Nanobody variants against an archaeal universal stress protein

The target is a universal stress protein from Archaea.

Target sequence: MRILVPIADRKLGFRALDVAIDEAKLRNWKVVVMCSLPGGDKTTSEDVERAENLLNEAVEIAKSKGVDAEKVLSVRGKGAGEDIVSFSEEIKAEMIVMGCGIVKDQFTHELRDTTKYVILNSKKPVILVK

Starting nanobody, numbered sequentially rather than by an antibody scheme: EVQLVESGGGVVQPGGSLRLSCVASRITRTFSQYAWYRQTPGNQRDWLATIGYLGNADYADSVKGRFTVSRDNAKNTVYLQMNSLRPEDTALYYCRDQSEFYWGQGTLVTVSS

Predicted structure:
């Protein structure tokens, strides 16, 4: 049984990872850590390498805490939220644990598009981590 | 560790077709994504297509409608069917396992009259 953990950075992403590790430990489940990158001209070789390093680090964190972990770098022609939801179904994930993406400034306090899409479209339980 | 071998490259005239193959061995995971990339000298590798374990595919706009990625899980093989080839498609083509983070040798496609 698997928890899908989409990450994009070390800050919010690794906070989400820590929550997912705790949940997996309680259930004797594994984590699948995912980066979702847009394909085409939008993504450079440096972006890919950065995502790979992030995923390698995430897997090492999970393993150091005694949780079995896998990694995936997904390069897509669709939105990140759609990629996350479809991949969760492909791997038969039991839940999604991810950072709560927020846009906040003087006049705005909204969820980011990826977060909105996952909330609205996932049939799996979702834990949003702040 | 997973080992990938690309093949099927060659010389073809504009408007022609080729089918590339990527054979995976030493597979240790149940769920896998594979992607095709290409590279011209002096440039980074460009993403072309991704295929998931269940066969769902995504394509770069530059090849959508001309290229089709597919997989045969019984043979551990990923295919790239390339149609309506143009001189701009001349490149070294790579297949990649999206969980293993390394590159194979590639297979060369030359589109020239």
């Amino acid at each position: 049984m698997r928890i899908l953990v989409p990450i994009a950075d070390r800050k919010l992403g690794f906070r989400a990872l820590d929550v997912a590790i705790d949940e997996a430990k309680l259930r004797n489940w594994k984590v699948v850590v995912m980066c979702s990158l847009p394909g085409g001209d939008k993504t450079t070789s440096e972006d890919v390498e950065r995502a790979e390093n992030l995923l390698n680090e995430a897997v090492e964190i999970a393993k150091s805490k005694g949780v079995d972990a896998e990694k995936v770098l997904s390069v897509r022609g669709k939105g990140a939220g759609e990629d996350i939801v479809s991949f969760s179904e492909e791997i038969k994930a039991e839940m999604i644990v991810m950072g709560c993406g927020i846009v906040k400034d003087q006049f705005t306090h909204e969820l980011r598009d990826t977060t909105k899409y996952v909330i609205l479209n996932s049939k799996k339980p979702v834990i949003l981590v702040k | 560790e997973v080992q990938l071998v690309e093949s099927g490259g060659g010389v073809v005239q504009p408007g022609g077709s080729l089918r590339l193959s990527c054979v995976a061995s030493r597979i240790t995971r149940t769920f896998s994504q594979y992607a095709w990339y290409r590279q011209t000298p002096g440039n980074q590798r460009d993403w072309l297509a991704t295929i998931g374990y269940l066969g769902n595919a995504d394509y770069a706009d530059s090849v959508k409608g001309r290229f089709t990625v597919s997989r045969d899980n019984a043979k551990n093989t990923v295919y790239l069917q390339m149609n309506s080839l143009r001189p701009e498609d001349t490149a070294l083509y790579y297949c990649r396992d999206q969980s293993e983070f390394y590159w194979g040798q590639g297979t060369l496609v030359t589109v020239s009259s």

All structures and outcomes here are computed predictions, and none comes from an experiment.

1. T50I, made in the starting design, is predicted to bind far worse. In CDR2, T50 hydrogen bonds to the backbone of target V75. Isoleucine has a similar branched shape but no hydroxyl, so losing that bond is a plausible cause, although the variant cannot be placed reliably on the target. The starting design remains the parent, the design on which further changes are made.

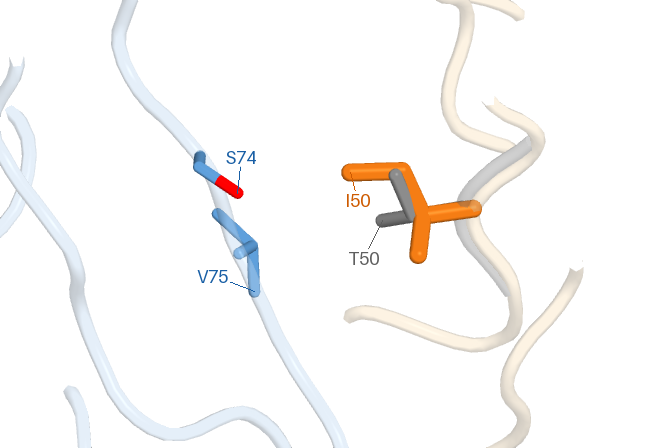
T50I overlaid on the parent's pose near target S74 and V75, with the old side chain gray, the new one orange and target residues blue. Only one of the repeated predictions is pictured each time, with dashes for its possible hydrogen bonds; only those that persist from model to model count as bonds in the text.

2. R29S+N56R+S99N has higher predicted affinity. Binder N56 in CDR2 has no stable contact, whereas arginine lies against target S86 and forms a salt bridge with target E90. S29 in CDR1 only grazes target E70, and N99 in CDR3 keeps serine's hydrogen bond to the backbone of target K71. Elsewhere, the binder's L54 backbone gains a hydrogen bond to target E90, and binder E100 pairs with target K71. The new charge pairs may explain the gain, but no single change can be credited. This variant becomes the parent.

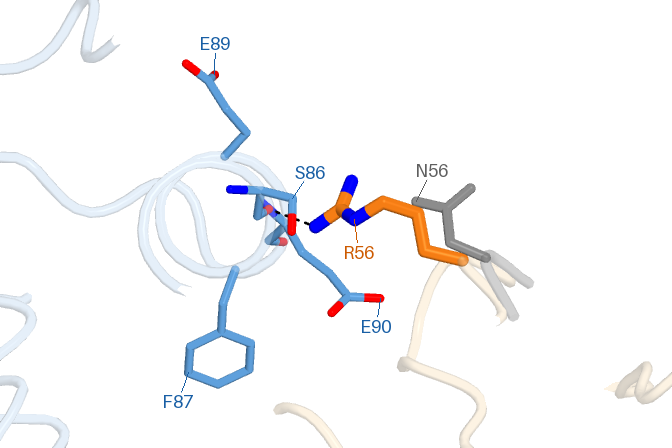
N56R with target S86, F87, E89 and E90.

3. N99K brings a large predicted loss. Lysine forms a salt bridge with target E70 and rests on target V72, but gives up the bond to the target's K71 backbone. Binder T30 also loses its hydrogen bonds to target E70, and binder Q33 its packing on target V72. The new charge pair seems a poor trade for these contacts, and N99 stays.

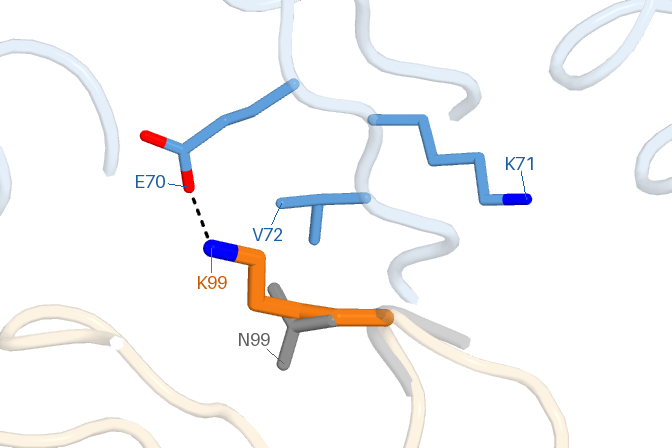
N99K beside target E70, K71 and V72.

4. R56N+F101L is expected to be a much weaker binder. No reliable pose emerges, so only the parent's contacts offer an explanation. Reverting R56 removes the charge that pairs with target E90. In CDR3, leucine probably cannot cover the surface that the F101 ring spans across target E52, L55, K71 and L73. Either change could be responsible, and neither is kept.

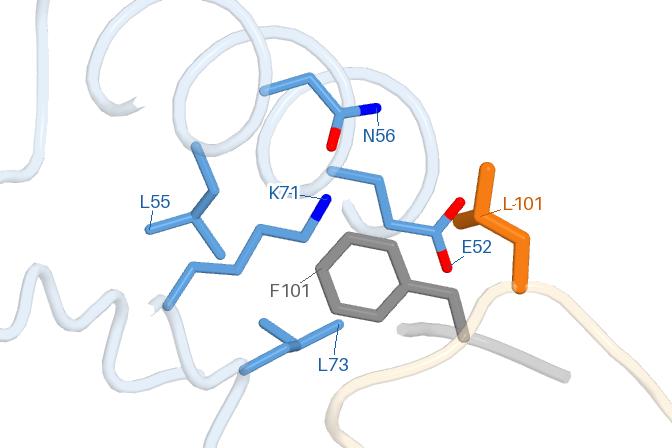
F101L overlaid on the parent's pose, with target E52, L55, N56, K71 and L73.

5. L54Y+N99G is strongly disfavored by the calculation. Tyrosine still lies against target E90, but the hydrogen bond that the L54 backbone makes to it is gone. Glycine, with no side chain, loses the bond to the backbone of target K71. The bonds from binder T30 to target E70 and the salt bridge from binder R56 to target E90 also disappear, suggesting a wider disturbance. The parent is retained.

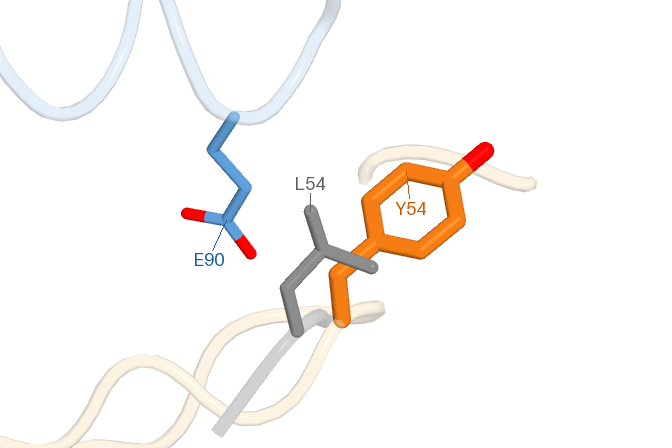
L54Y next to target E90.

6. With G52R+Y53N+F101H, predicted affinity is far lower. In the parent, G52 sits at the edge of target E90, the Y53 backbone hydrogen bonds to that glutamate, and F101 covers the patch around target L55 and L73. Arginine might crowd CDR2, and the more polar histidine may suit the leucines poorly, but the variant's placement is too uncertain to check either idea. All three changes are dropped.

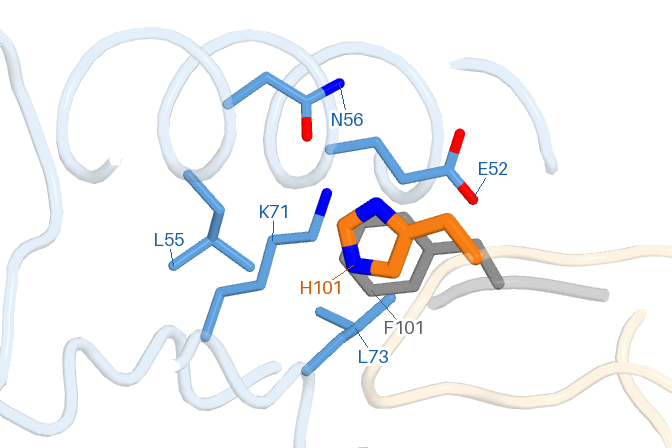
F101H with target E52, L55, N56, K71 and L73.

7. S32P is predicted to bind better. Neither serine nor proline at this CDR1 position makes a lasting contact with the target. Elsewhere, binder R56 gains a hydrogen bond to target S86, while binder W47 loses its packing on target G77. These shifts do not clearly explain the gain. Proline restricts the backbone and may hold the loop in a useful shape. The variant is the new parent.

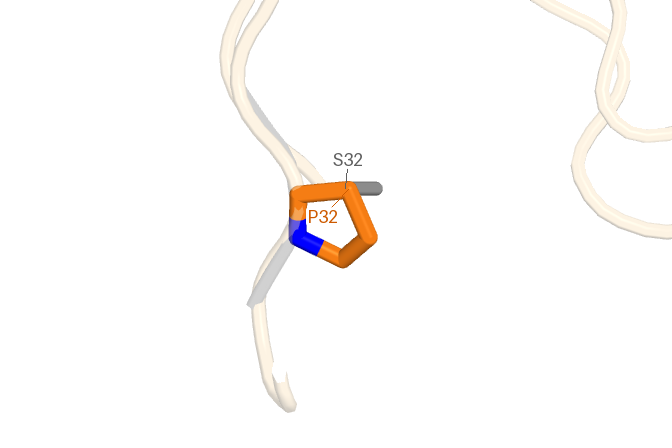
S32P, with no target residue near enough to be drawn.

8. F31Y+Y34F+D58S gives a large predicted loss. Y31 keeps phenylalanine's packing on target R2 and I91 and adds a hydrogen bond to that arginine, while binder position 34 has no stable contact either way. The visible cost is in CDR2. There D58 lies along target R76, G77 and K78, bonding to the glycine's backbone and pairing with the lysine; serine keeps only the contact with target R76. Binder Q44 gains packing on target S45. The effects of the three changes cannot be separated here, and the parent stands.

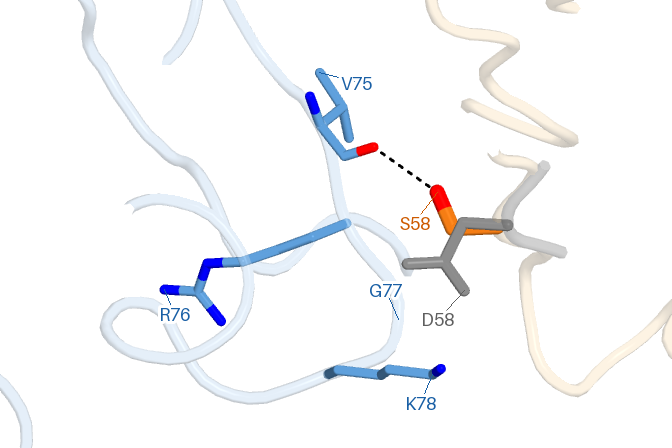
D58S beside target V75, R76, G77 and K78.

9. The calculation strongly disfavors T50I+N99Q+E100L. I50 only brushes target S74 and V75, without threonine's bond to the backbone. Q99 leaves the target's K71 backbone for target E70 and V72, much as lysine does, and binder Q33 again loses its packing on that valine. L100 cannot form the salt bridge with target K71. Each change removes a polar contact, so all may contribute, and none is carried forward.

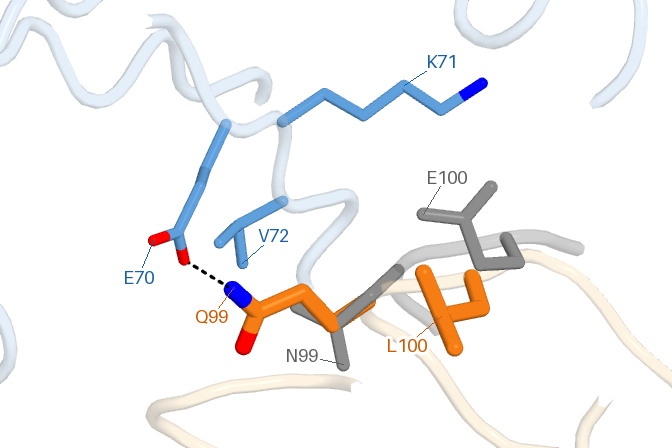
N99Q+E100L with target E70, K71 and V72.

10. T50F+R56V+E100D is predicted to bind much worse. F50 rests on target S74 and V75 in place of the hydrogen bond, and V56 loses arginine's contacts with target S86. D100 preserves the salt bridge with target K71, making it the least obvious suspect. Binder W47 also comes away from target R76, and the backbones of binder Y53 and L54 lose their bonds to target E90, perhaps because the new ring displaces CDR2. The parent is unchanged.

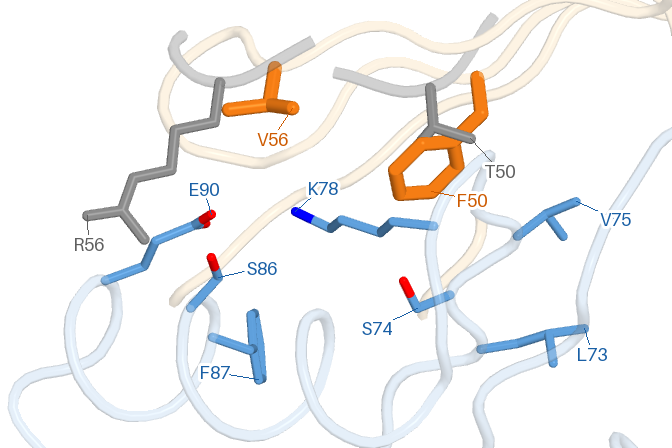
T50F+R56V among target L73, S74, V75, K78, S86, F87 and E90.

11. Predicted affinity falls steeply with D58E+Y59G+N99D. The variant has no dependable pose, so any explanation is tentative. Glutamate keeps the charge of D58 but may be too long for its place on the target's R76 to K78 loop. Y59 hardly meets target G77, though glycine there could loosen CDR2. D99 would put a negative charge near target E70 and lacks asparagine's hydrogen bond donor. These changes are discarded.

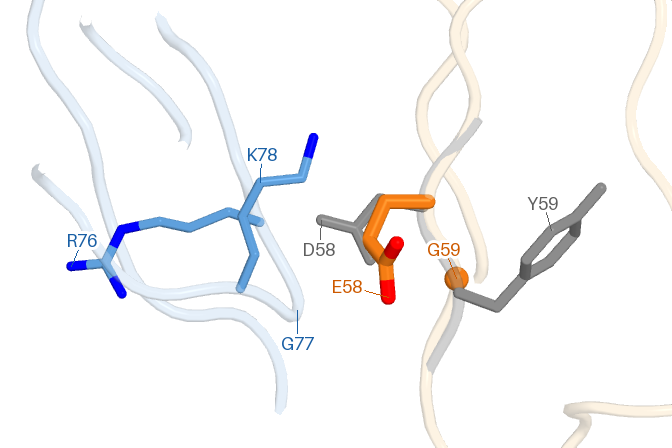
D58E+Y59G overlaid on the parent's pose, with target R76, G77 and K78.

12. D58S alone is expected to be a weaker binder. Serine still touches target R76, but loses the packing on target G77 and K78, along with the backbone hydrogen bond and the salt bridge. A carboxylate appears to suit this basic loop in the current parent, which is kept. The predicted loss is smaller than in variant 8, suggesting that F31Y, Y34F or both add to the cost there.

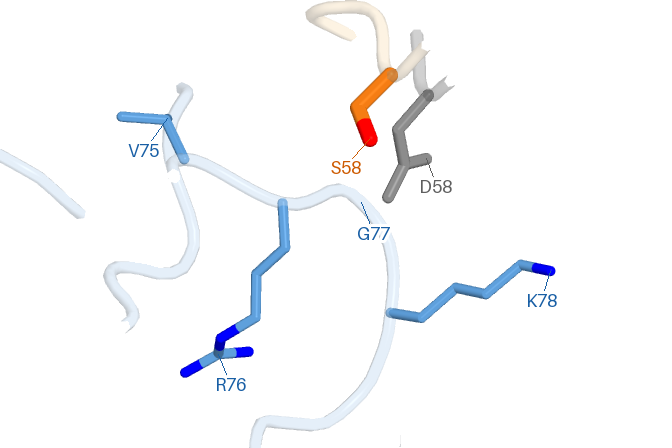
D58S with target V75, R76, G77 and K78.

13. T30L+D58G has lower predicted affinity. In CDR1, T30 hydrogen bonds to target E70 through both backbone and side chain; leucine keeps the backbone bond and replaces the other with packing. G58 retains none of aspartate's contacts with the target's R76 to K78 loop. Binder Q44 gains packing on target S45, apparently too little to offset the lost polar contacts. Neither change is adopted.

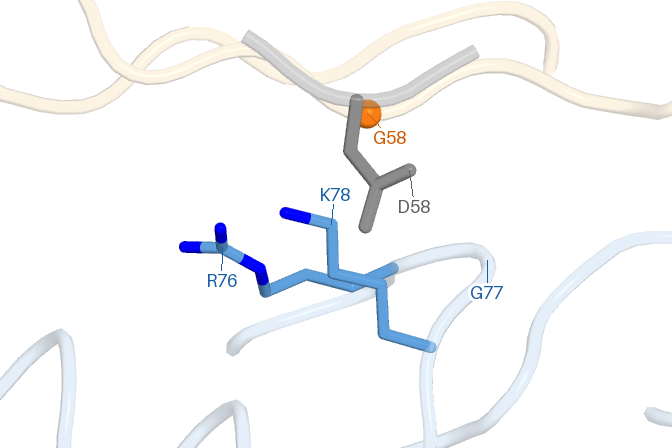
D58G near target R76, G77 and K78.

14. T50W produces a large predicted loss. Tryptophan lies against target R76 and makes no bond to the target's V75 backbone. Binder W47 gains contact with target G40, but binder Y53 loses its backbone bond to target E90, and binder D58 its salt bridge with target K78. Isoleucine, phenylalanine and tryptophan differ in size, yet all lack threonine's hydroxyl, which points to the hydrogen bond and not just to crowding. T50 stays.

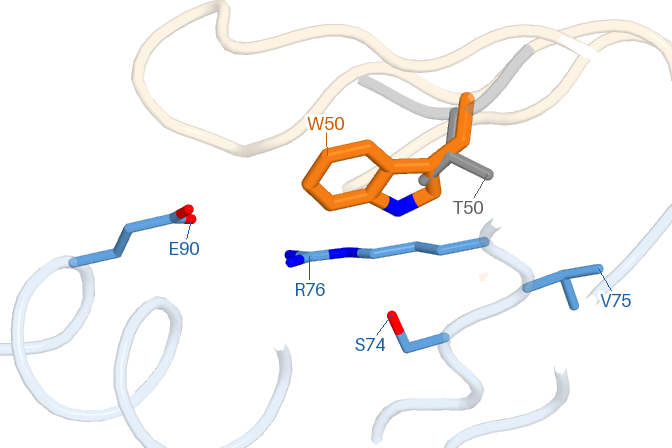
T50W with target S74, V75, R76 and E90.

15. Q33M+G52T is favored by the calculation. Methionine gives up glutamine's hydrogen bond to target S74, but extends the packing from target V72 to S74 and F87, a largely nonpolar surface suited to its flexible, hydrophobic side chain. Where G52 only skims target E90, threonine both packs against it and hydrogen bonds to it. Binder R56 gains packing on target E90 but loses its bond to target S86, and the binder's Y53 backbone lets go of target E90. Closer packing plausibly outweighs the lost bonds, though the credit cannot be divided. Both changes enter the parent.

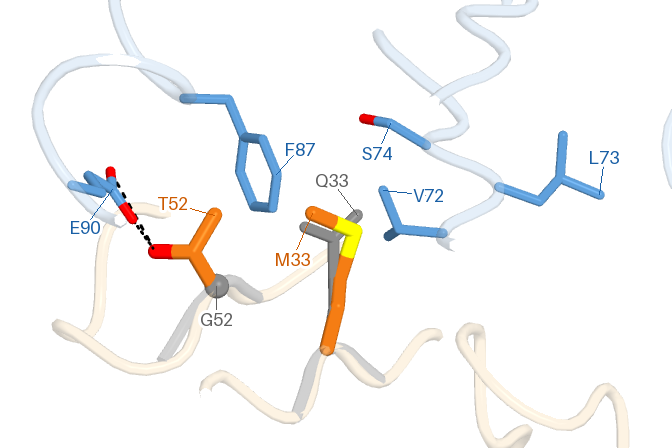
Q33M+G52T among target V72, L73, S74, F87 and E90.

16. Y59A+Q98R+F101L is expected to be a far weaker binder. Its position on the target is unresolved. In the parent, Q98 bonds to the backbone of target L73 through both its own backbone and its side chain, an arrangement arginine may not reproduce. F101L again removes the ring from the patch around target L55, and Y59A removes a ring with little target contact. Both variants containing F101L fare badly, but neither isolates it. The parent is retained.

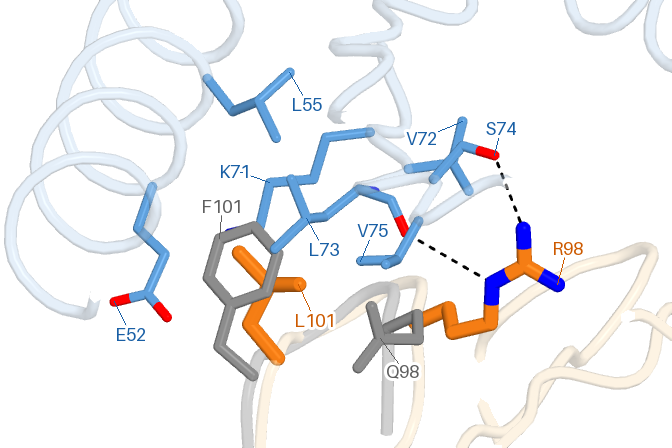
Q98R+F101L with target E52, L55, K71, V72, L73, S74 and V75.

17. D58S, now in the parent carrying Q33M+G52T, leaves predicted affinity about the same. As before, serine touches only target R76, losing the packing on target G77 and K78 and the bond to the glycine's backbone. In this parent, however, D58 has no salt bridge with target K78 to lose, which may explain the difference from variant 12. The cost of a change can depend on the rest of the design. With no predicted gain, D58 is kept.

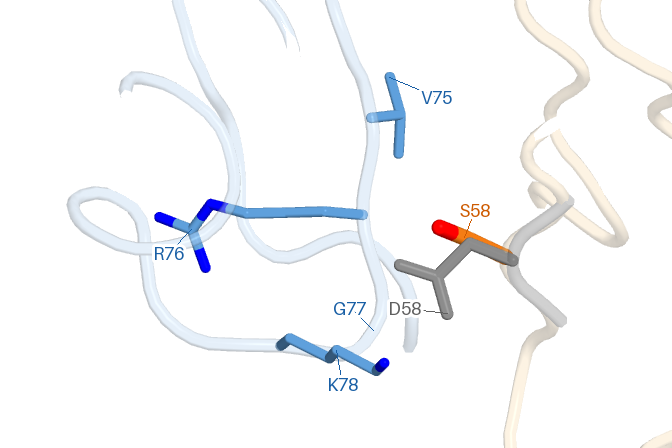
D58S alongside target V75, R76, G77 and K78.

The best design overall is variant 15, which carries R29S+S32P+Q33M+G52T+N56R+S99N. It is predicted to bind far better than the starting nanobody, and its interface is modelled with confidence.

Final sequence: EVQLVESGGGVVQPGGSLRLSCVASRITSTFPMYAWYRQTPGNQRDWLATITYLGRADYADSVKGRFTVSRDNAKNTVYLQMNSLRPEDTALYYCRDQNEFYWGQGTLVTVSS

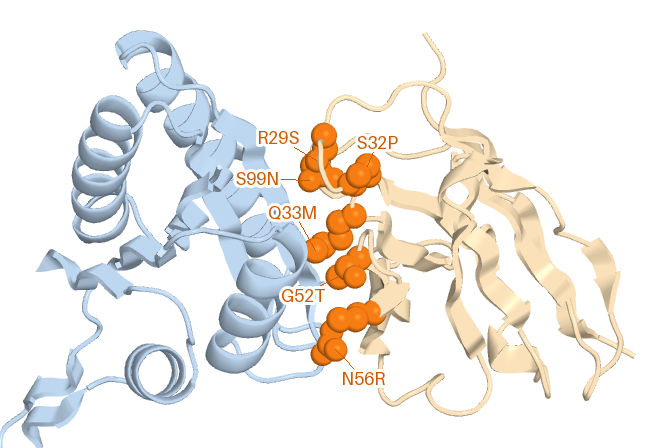
The whole final complex, with the target pale blue, the binder pale orange and side chains that differ from the start as orange spheres.

The predictions favor a binder that hydrogen bonds to the backbone of the target's E70 to R76 strand: binder N99 to target K71, Q98 to target L73 and T50 to target V75. Single changes support a small hydroxyl side chain at binder position 50 and asparagine over lysine at 99. Along the same strand, binder S29 and T30 offer polar groups to target E70, and an acidic residue at binder position 100 pairs with target K71.

Around the strand, the favored design uses hydrophobic packing: binder F101 on the patch around target L55 and L73, M33 on target V72 and F87, F31 on target R2 and I91, and W47 on target G39, V75 and R76. Target E90 is met by a hydroxyl at binder position 52 and a positive charge at 56, and target E52 by binder R96. These preferences rest on combined changes or on modelled contacts alone. Proline at binder position 32 is favored on its own despite making no stable contact, while the advantage of aspartate at 58 depends on the parent.

The predictions argue against hydrophobic or bulky residues at binder position 50 and long side chains at 99 that abandon the target backbone. Less directly, they also disfavor replacing the phenyl ring at 101. In these models, a new salt bridge or a larger side chain does not pay when it displaces the existing hydrogen bonds to the backbone of the target strand.